Editing a minibinder against an Idiomarina antitoxin domain

The target was the antitoxin Xre/MbcA/ParS-like toxin-binding domain-containing protein from Idiomarina piscisalsi.

Target sequence: MKQTESSQNIELNELLVSRIESTKIQEPNYSNLDLFLAFEKRIPGSILQKLVKSIPRELVMASLDLATEDYSKLVRRKTLTLKQTDNLYELTKIWAELRMLFNFDENSLNKWIDAELPILEGAKVRELIVTSTGRAALREIVSEMLSGDLT

Starting binder: MTIEEIKKEIEKLKRQIYETNEALAKDPGHSFLVRWYMFELRYLFRKLGEAYDELEEEEKKEQ

Every structure and binding outcome here came from computational prediction, and nothing was measured.

The first mutant combined Y43W and E62A on the binder's second helix. Y43 had touched target I119 and hydrogen-bonded to E121, while E62 had no steady contact. It scored above the starting design and became the incumbent. W43 lost the hydrogen bond but lay against target P118, I119 and E121. Its broader ring may have covered this patch better, though the credit could not be separated from E62A.

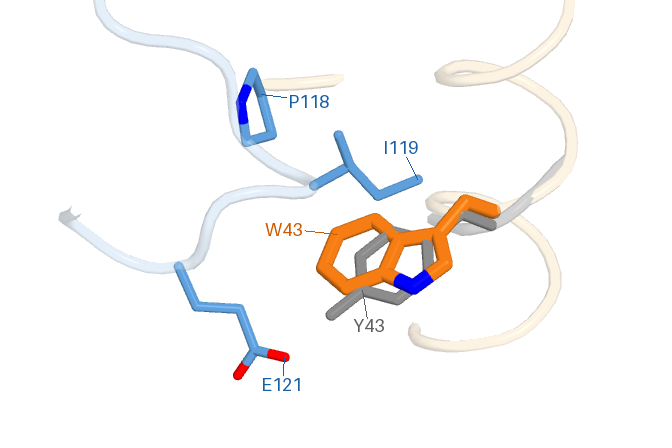
Y43W beside target P118, I119 and E121, with the old side chain in gray, the new one in orange and target residues in blue. These views use one predicted model apiece and draw its polar contacts as dashes; only those that persist from model to model count as bonds in the text.

Next came F32Y and R42I, both on the second helix. F32 had nestled among target L101, F102, W112 and M145, and R42 had touched target L150. Predicted binding was far weaker. Both replacements kept those partners, but the binder shifted and its W43 lost target E121. Tyrosine's hydroxyl may have been awkward in such greasy surroundings, although R42I could also have contributed.

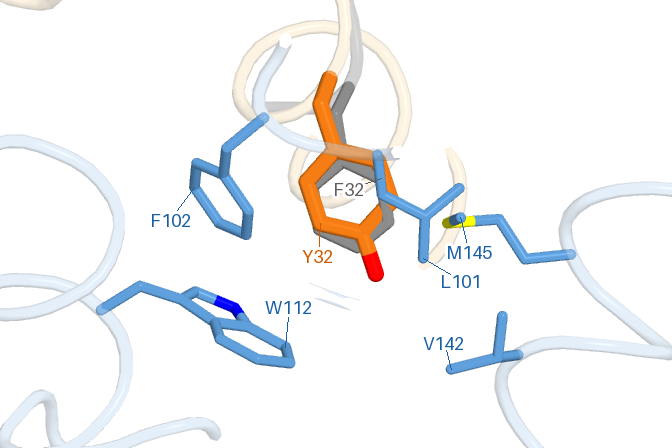
F32Y among target L101, F102, W112, V142 and M145.

Q16N, F32I and L44Q were then tried together. Q16, on the first helix, and L44, on the second, had both rested against target P118, while F32 had filled its hydrophobic pocket. The mutant scored far below the incumbent. N16 still reached P118, but Q44 only grazed it, and I32 kept target L101 and F102 while losing W112 and M145. Isoleucine was probably too short to span the pocket, and polar glutamine a poor partner for a proline ring.

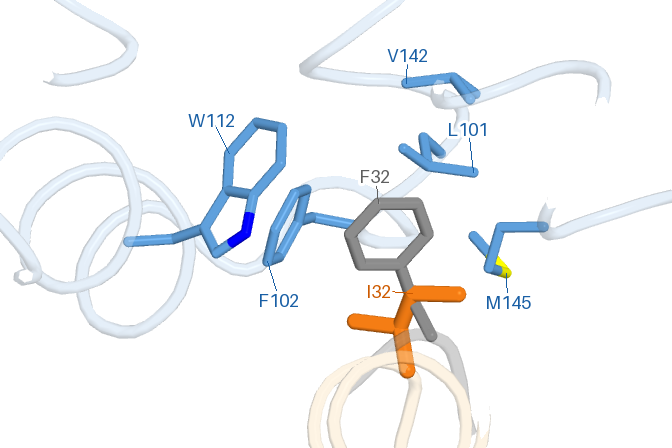
F32I with target L101, F102, W112, V142 and M145.

F39V and E40V changed neighbors midway along the second helix. F39 had contacted target I119, E144 and M145. E40 had lain along target L117, P118 and I119, hydrogen-bonding to the I119 backbone. Predicted affinity decreased sharply, and the binder could not be placed reliably. Valine has neither phenylalanine's reach nor glutamate's hydrogen-bonding group, and it is a modest helix former, so either edit might have been responsible.

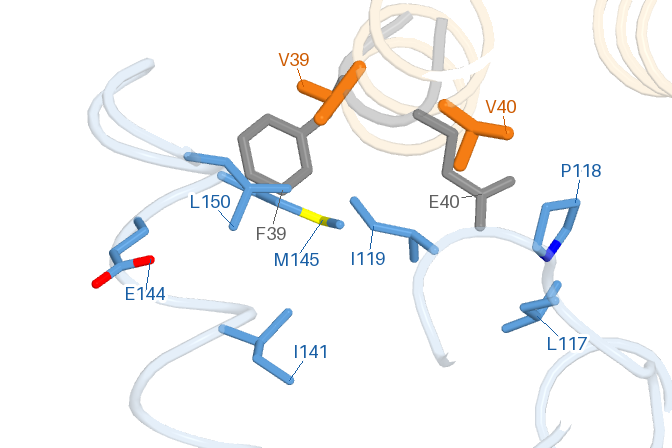
F39V and E40V near target L117, P118, I119, I141, E144 and M145.

Another mutant paired K26E and V34A with the reversion W43Y. K26 and V34 had no regular target partners, and W43 had covered target P118, I119 and E121. The combination was predicted to be harmless, with no real gain, and the incumbent stayed. Y43 touched only I119, and elsewhere binder H30 and R35 lost their close packing with target D105 and L146, respectively. Unless the other edits compensated, tryptophan's advantage over tyrosine was probably modest at most.

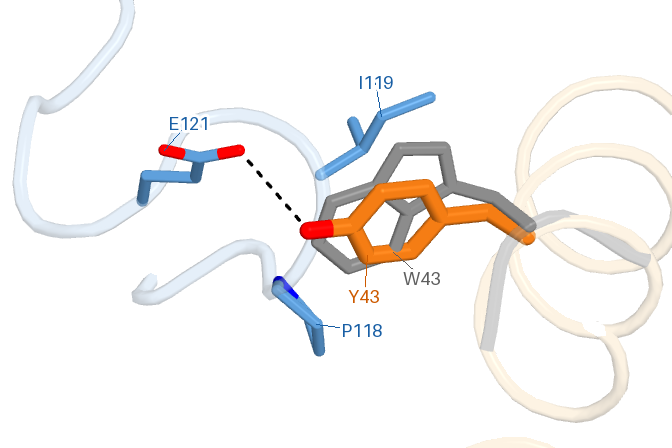
W43Y beside target P118, I119 and E121.

Q16A, W36V and E40Y followed. Q16 had touched target P118, and E40 had held the target's I119 backbone. W36, on the second helix, had reached across target W112, L117, I119, I141 and M145. The set was predicted to be very harmful, and no dependable binding arrangement emerged. Shrinking tryptophan to valine likely left a hollow at the center of the interface, though the loss of glutamate may have mattered too.

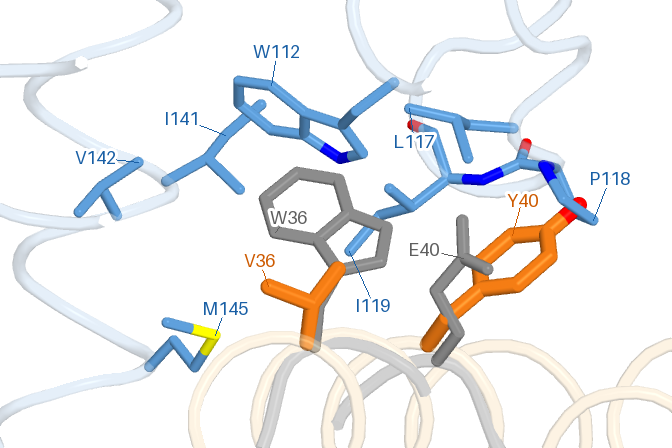
W36V and E40Y, laid onto the earlier design's pose, near target W112, L117, I119, I141 and M145.

The next mutant carried D27N, L44I and K60A. L44 had leaned on target P118, whereas D27, in the loop between the helices, and K60, near the binder's end, had no lasting contacts. Predicted binding was stronger, and this became the incumbent with all three edits carried forward. I44 still touched P118, and binder H30 lost its packing against target D105 but kept the hydrogen bond. The contacts did not explain the gain.

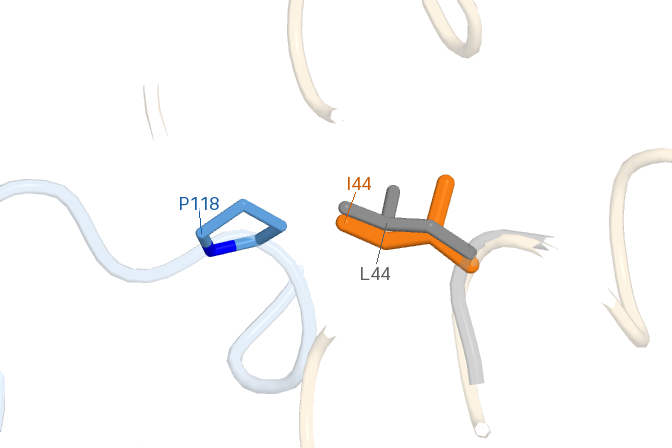
L44I next to target P118.

F32L, R35Y and W43P all fell on the second helix. F32 had occupied its pocket, W43 had covered target P118, I119 and E121, and R35 had lain against target M145 and L146, hydrogen-bonding to the L146 backbone. This mutant scored well below the incumbent and had no trustworthy bound structure. Proline lacks the backbone hydrogen a helix needs and may have kinked it, while the other edits removed an aromatic ring and arginine's hydrogen-bonding tip.

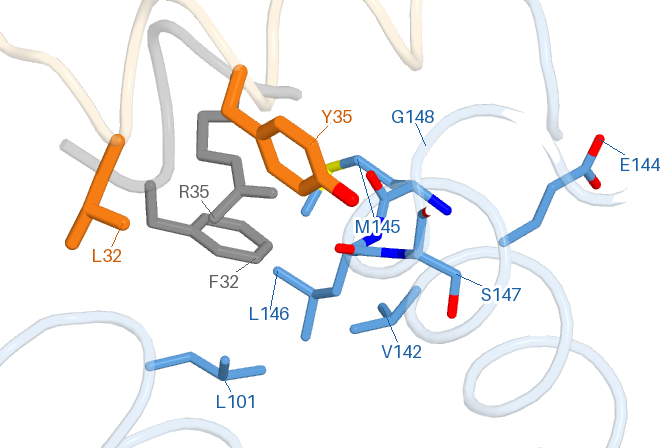
R35Y and F32L, laid onto the earlier design's pose, near target L101, V142, M145 and L146.

E9R and Y18A altered first-helix residues that had no steady contact with the target. Predicted affinity was essentially unchanged, so the incumbent was kept. Neither new side chain engaged the target. A charge reversal and the loss of a ring were apparently tolerated because both lay outside the interface.

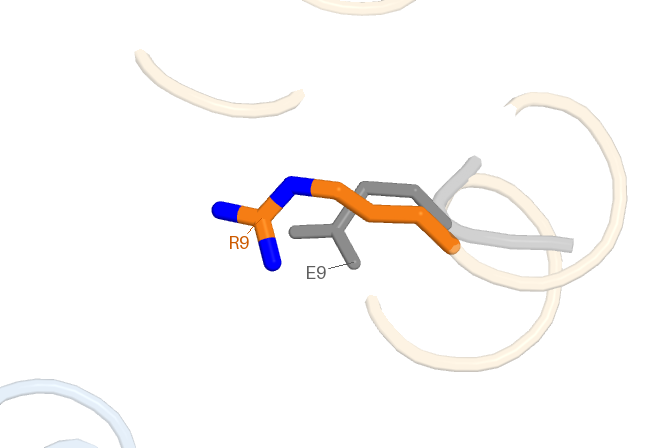
E9R, with no target residue close enough to be drawn.

Then Q16E and H30V were combined with F32L. Q16 had met target P118, and F32 had sat in its pocket. Nearby in the binder's loop, H30 had touched target F102 and hydrogen-bonded to D105. Predicted binding was much weaker, and the binder's position became uncertain. Valine's side chain cannot make that hydrogen bond and leucine lacks a flat ring, so two adjacent holds on the target may have loosened at once.

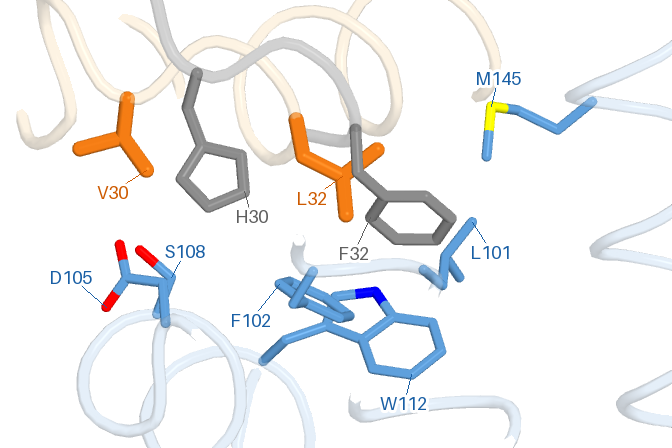
F32L and H30V near target L101, F102, D105, W112 and M145.

F32Y returned alongside F39Y and I44V. F32 had touched its usual four partners, F39 had contacted target I119, I141, E144 and M145, and I44 had met target P118. The result scored far below the incumbent. Y32 and V44 kept their partners. Y39 gained target L150 and a hydrogen bond to E144 but lost I141, and binder R35 lost target M145. The added hydroxyls may have disturbed the hydrophobic packing by more than a new hydrogen bond could repay.

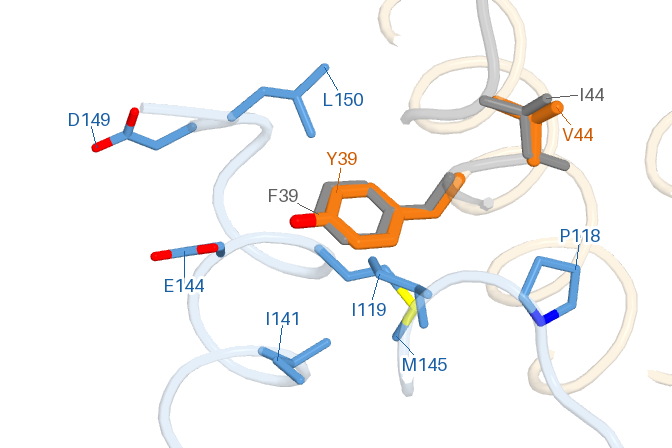
F39Y and I44V with target P118, I119, I141, E144, M145 and L150.

H30F, F39L and E40L came as a group. H30 had hydrogen-bonded to target D105 and E40 to the target's I119 backbone, while F39 had lain between target I119 and M145. Predicted affinity decreased greatly, with no credible placement for the binder. The new side chains could make neither hydrogen bond, and leucine offered less surface than phenylalanine. Hydrophobicity alone seemed a poor substitute for those specific fits.

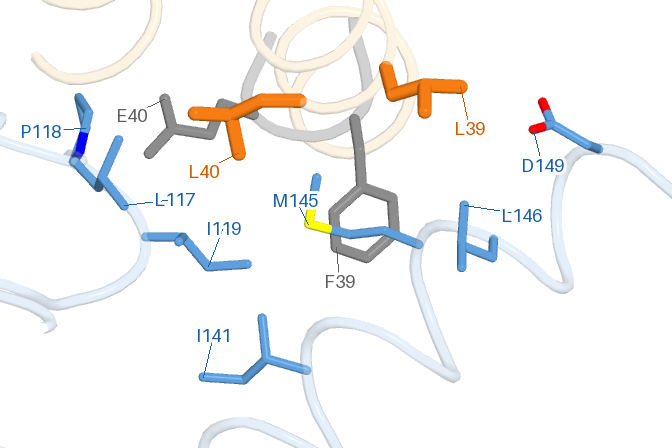
F39L and E40L near target L117, P118, I119, I141 and M145.

Another mutant joined F32L, E40V and R42M. F32 had filled its pocket, E40 had touched target L117 and bonded to the I119 backbone, and R42 had no steady partner in this incumbent. These edits were predicted to be strongly harmful, and the complex could not be modelled with confidence. The first two were the likelier causes, since they altered established contacts.

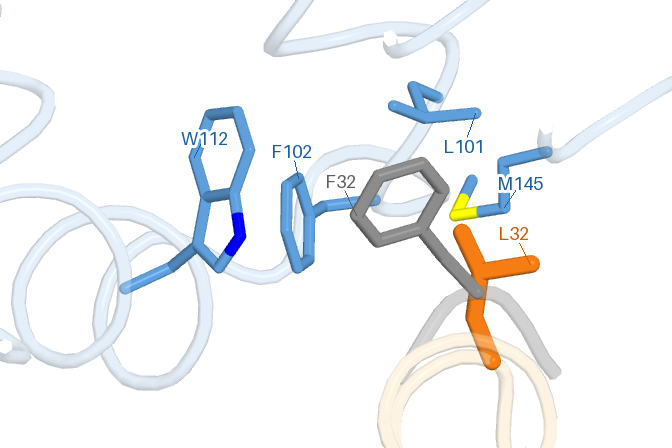
F32L with target L101, F102, W112 and M145.

Q16L, F32I and F39W changed the glutamine beside target P118 and the two phenylalanines that shared target M145. Predicted binding was far weaker, and no convincing bound position was found. Isoleucine may again have underfilled the pocket, while tryptophan may have been too bulky for its site. Nothing distinguished those possibilities from an effect of Q16L.

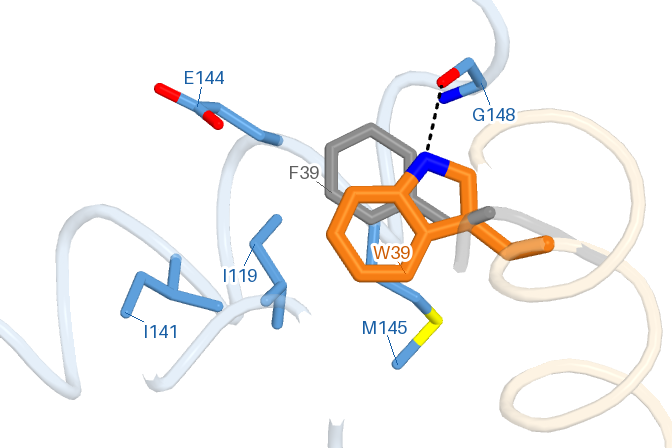
F39W near target I119, I141, E144 and M145.

L33M was then paired with F39Y. L33, early in the second helix, had touched target F102 and W112, and F39 had met target I119, I141, E144 and M145. The pair scored below the incumbent. M33 lost W112, and Y39 again traded I141 for target L150 and a hydrogen bond to E144. Both may have weakened the hydrophobic fit. This drop was milder than in the earlier F39Y mutant, suggesting that F32Y or I44V had added to that loss.

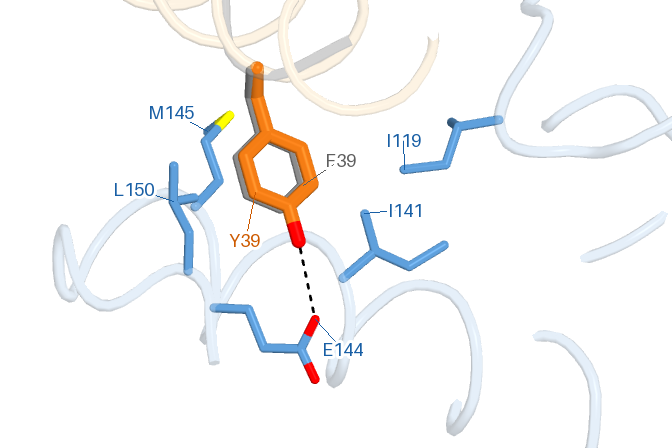
F39Y with target I119, I141, E144, M145 and L150.

Q16A and F32S replaced the residue touching target P118 and the ring among target L101, F102, W112 and M145. Predicted affinity decreased steeply, leaving the binding arrangement unresolved. Small, polar serine would probably leave the pocket largely empty, though Q16A could not be cleared of a role.

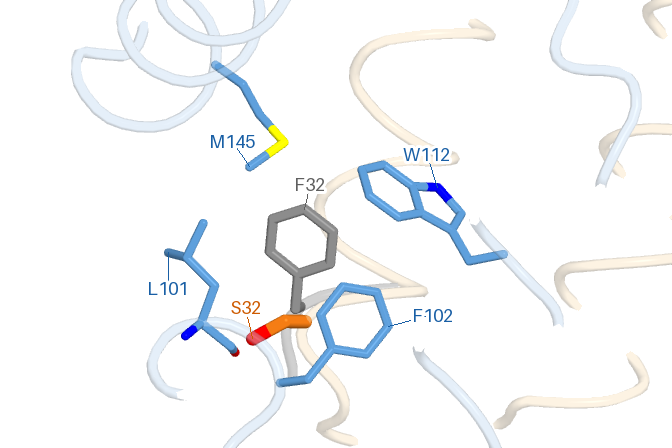
F32S, laid onto the earlier design's pose, with target L101, F102, W112 and M145.

E40I and I44V sat one helical turn apart. E40 had contacted target L117 and I119, including the backbone hydrogen bond, and I44 had touched target P118. The mutant scored far below the incumbent. V44 kept P118, and I40 touched P118 and I119 but lost L117 and the hydrogen bond. Binder W36 also lost target I119, and binder W43 lost target E121. The glutamate may have held this stretch in register, although valine's smaller size could have contributed.

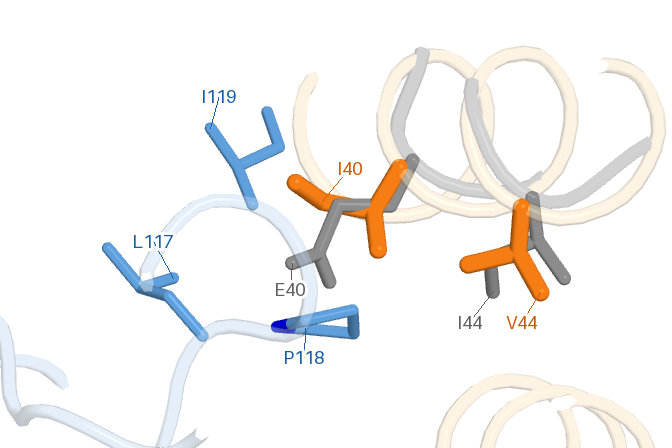
E40I and I44V beside target L117, P118 and I119.

The best design carried D27N, Y43W, L44I, K60A and E62A. It scored far above the start and had a confidently predicted interface.

Final binder: MTIEEIKKEIEKLKRQIYETNEALAKNPGHSFLVRWYMFELRWIFRKLGEAYDELEEEEAKAQ

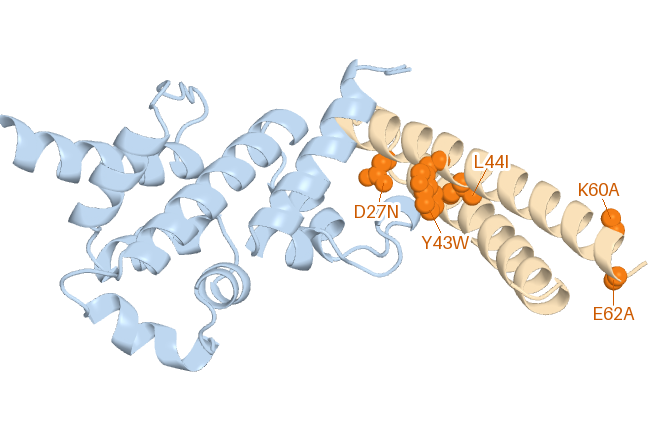
The final complex, with the target in pale blue, the binder in pale orange and side chains that differ from the start as orange spheres.

The predictions favored a hydrophobic stripe along the binder's second helix, though edits always came in groups, so each preference is an inference. At its core, binder F32 filled the pocket of target L101, F102, W112 and M145, with binder L33 alongside. Binder W36 bridged target W112, L117, I119, I141 and M145, and binder F39 continued across I119, I141, E144 and M145. Every mutant that replaced one of these three rings scored lower, even with a related aromatic at 32 or 39.

Around that core, the predictions favored hydrogen bonds from binder H30 to target D105, binder R35 to the target's L146 backbone, and binder E40 to the target's I119 backbone. Near target P118, they favored keeping binder Q16, with tryptophan or tyrosine at 43 and isoleucine or leucine at 44. The changes to avoid were shrinking the core rings or adding hydroxyls to them, swapping the hydrogen-bonding residues for hydrophobic ones, and putting proline in the helix. Binder positions away from the target, such as 9 and 18, appeared to leave much more freedom.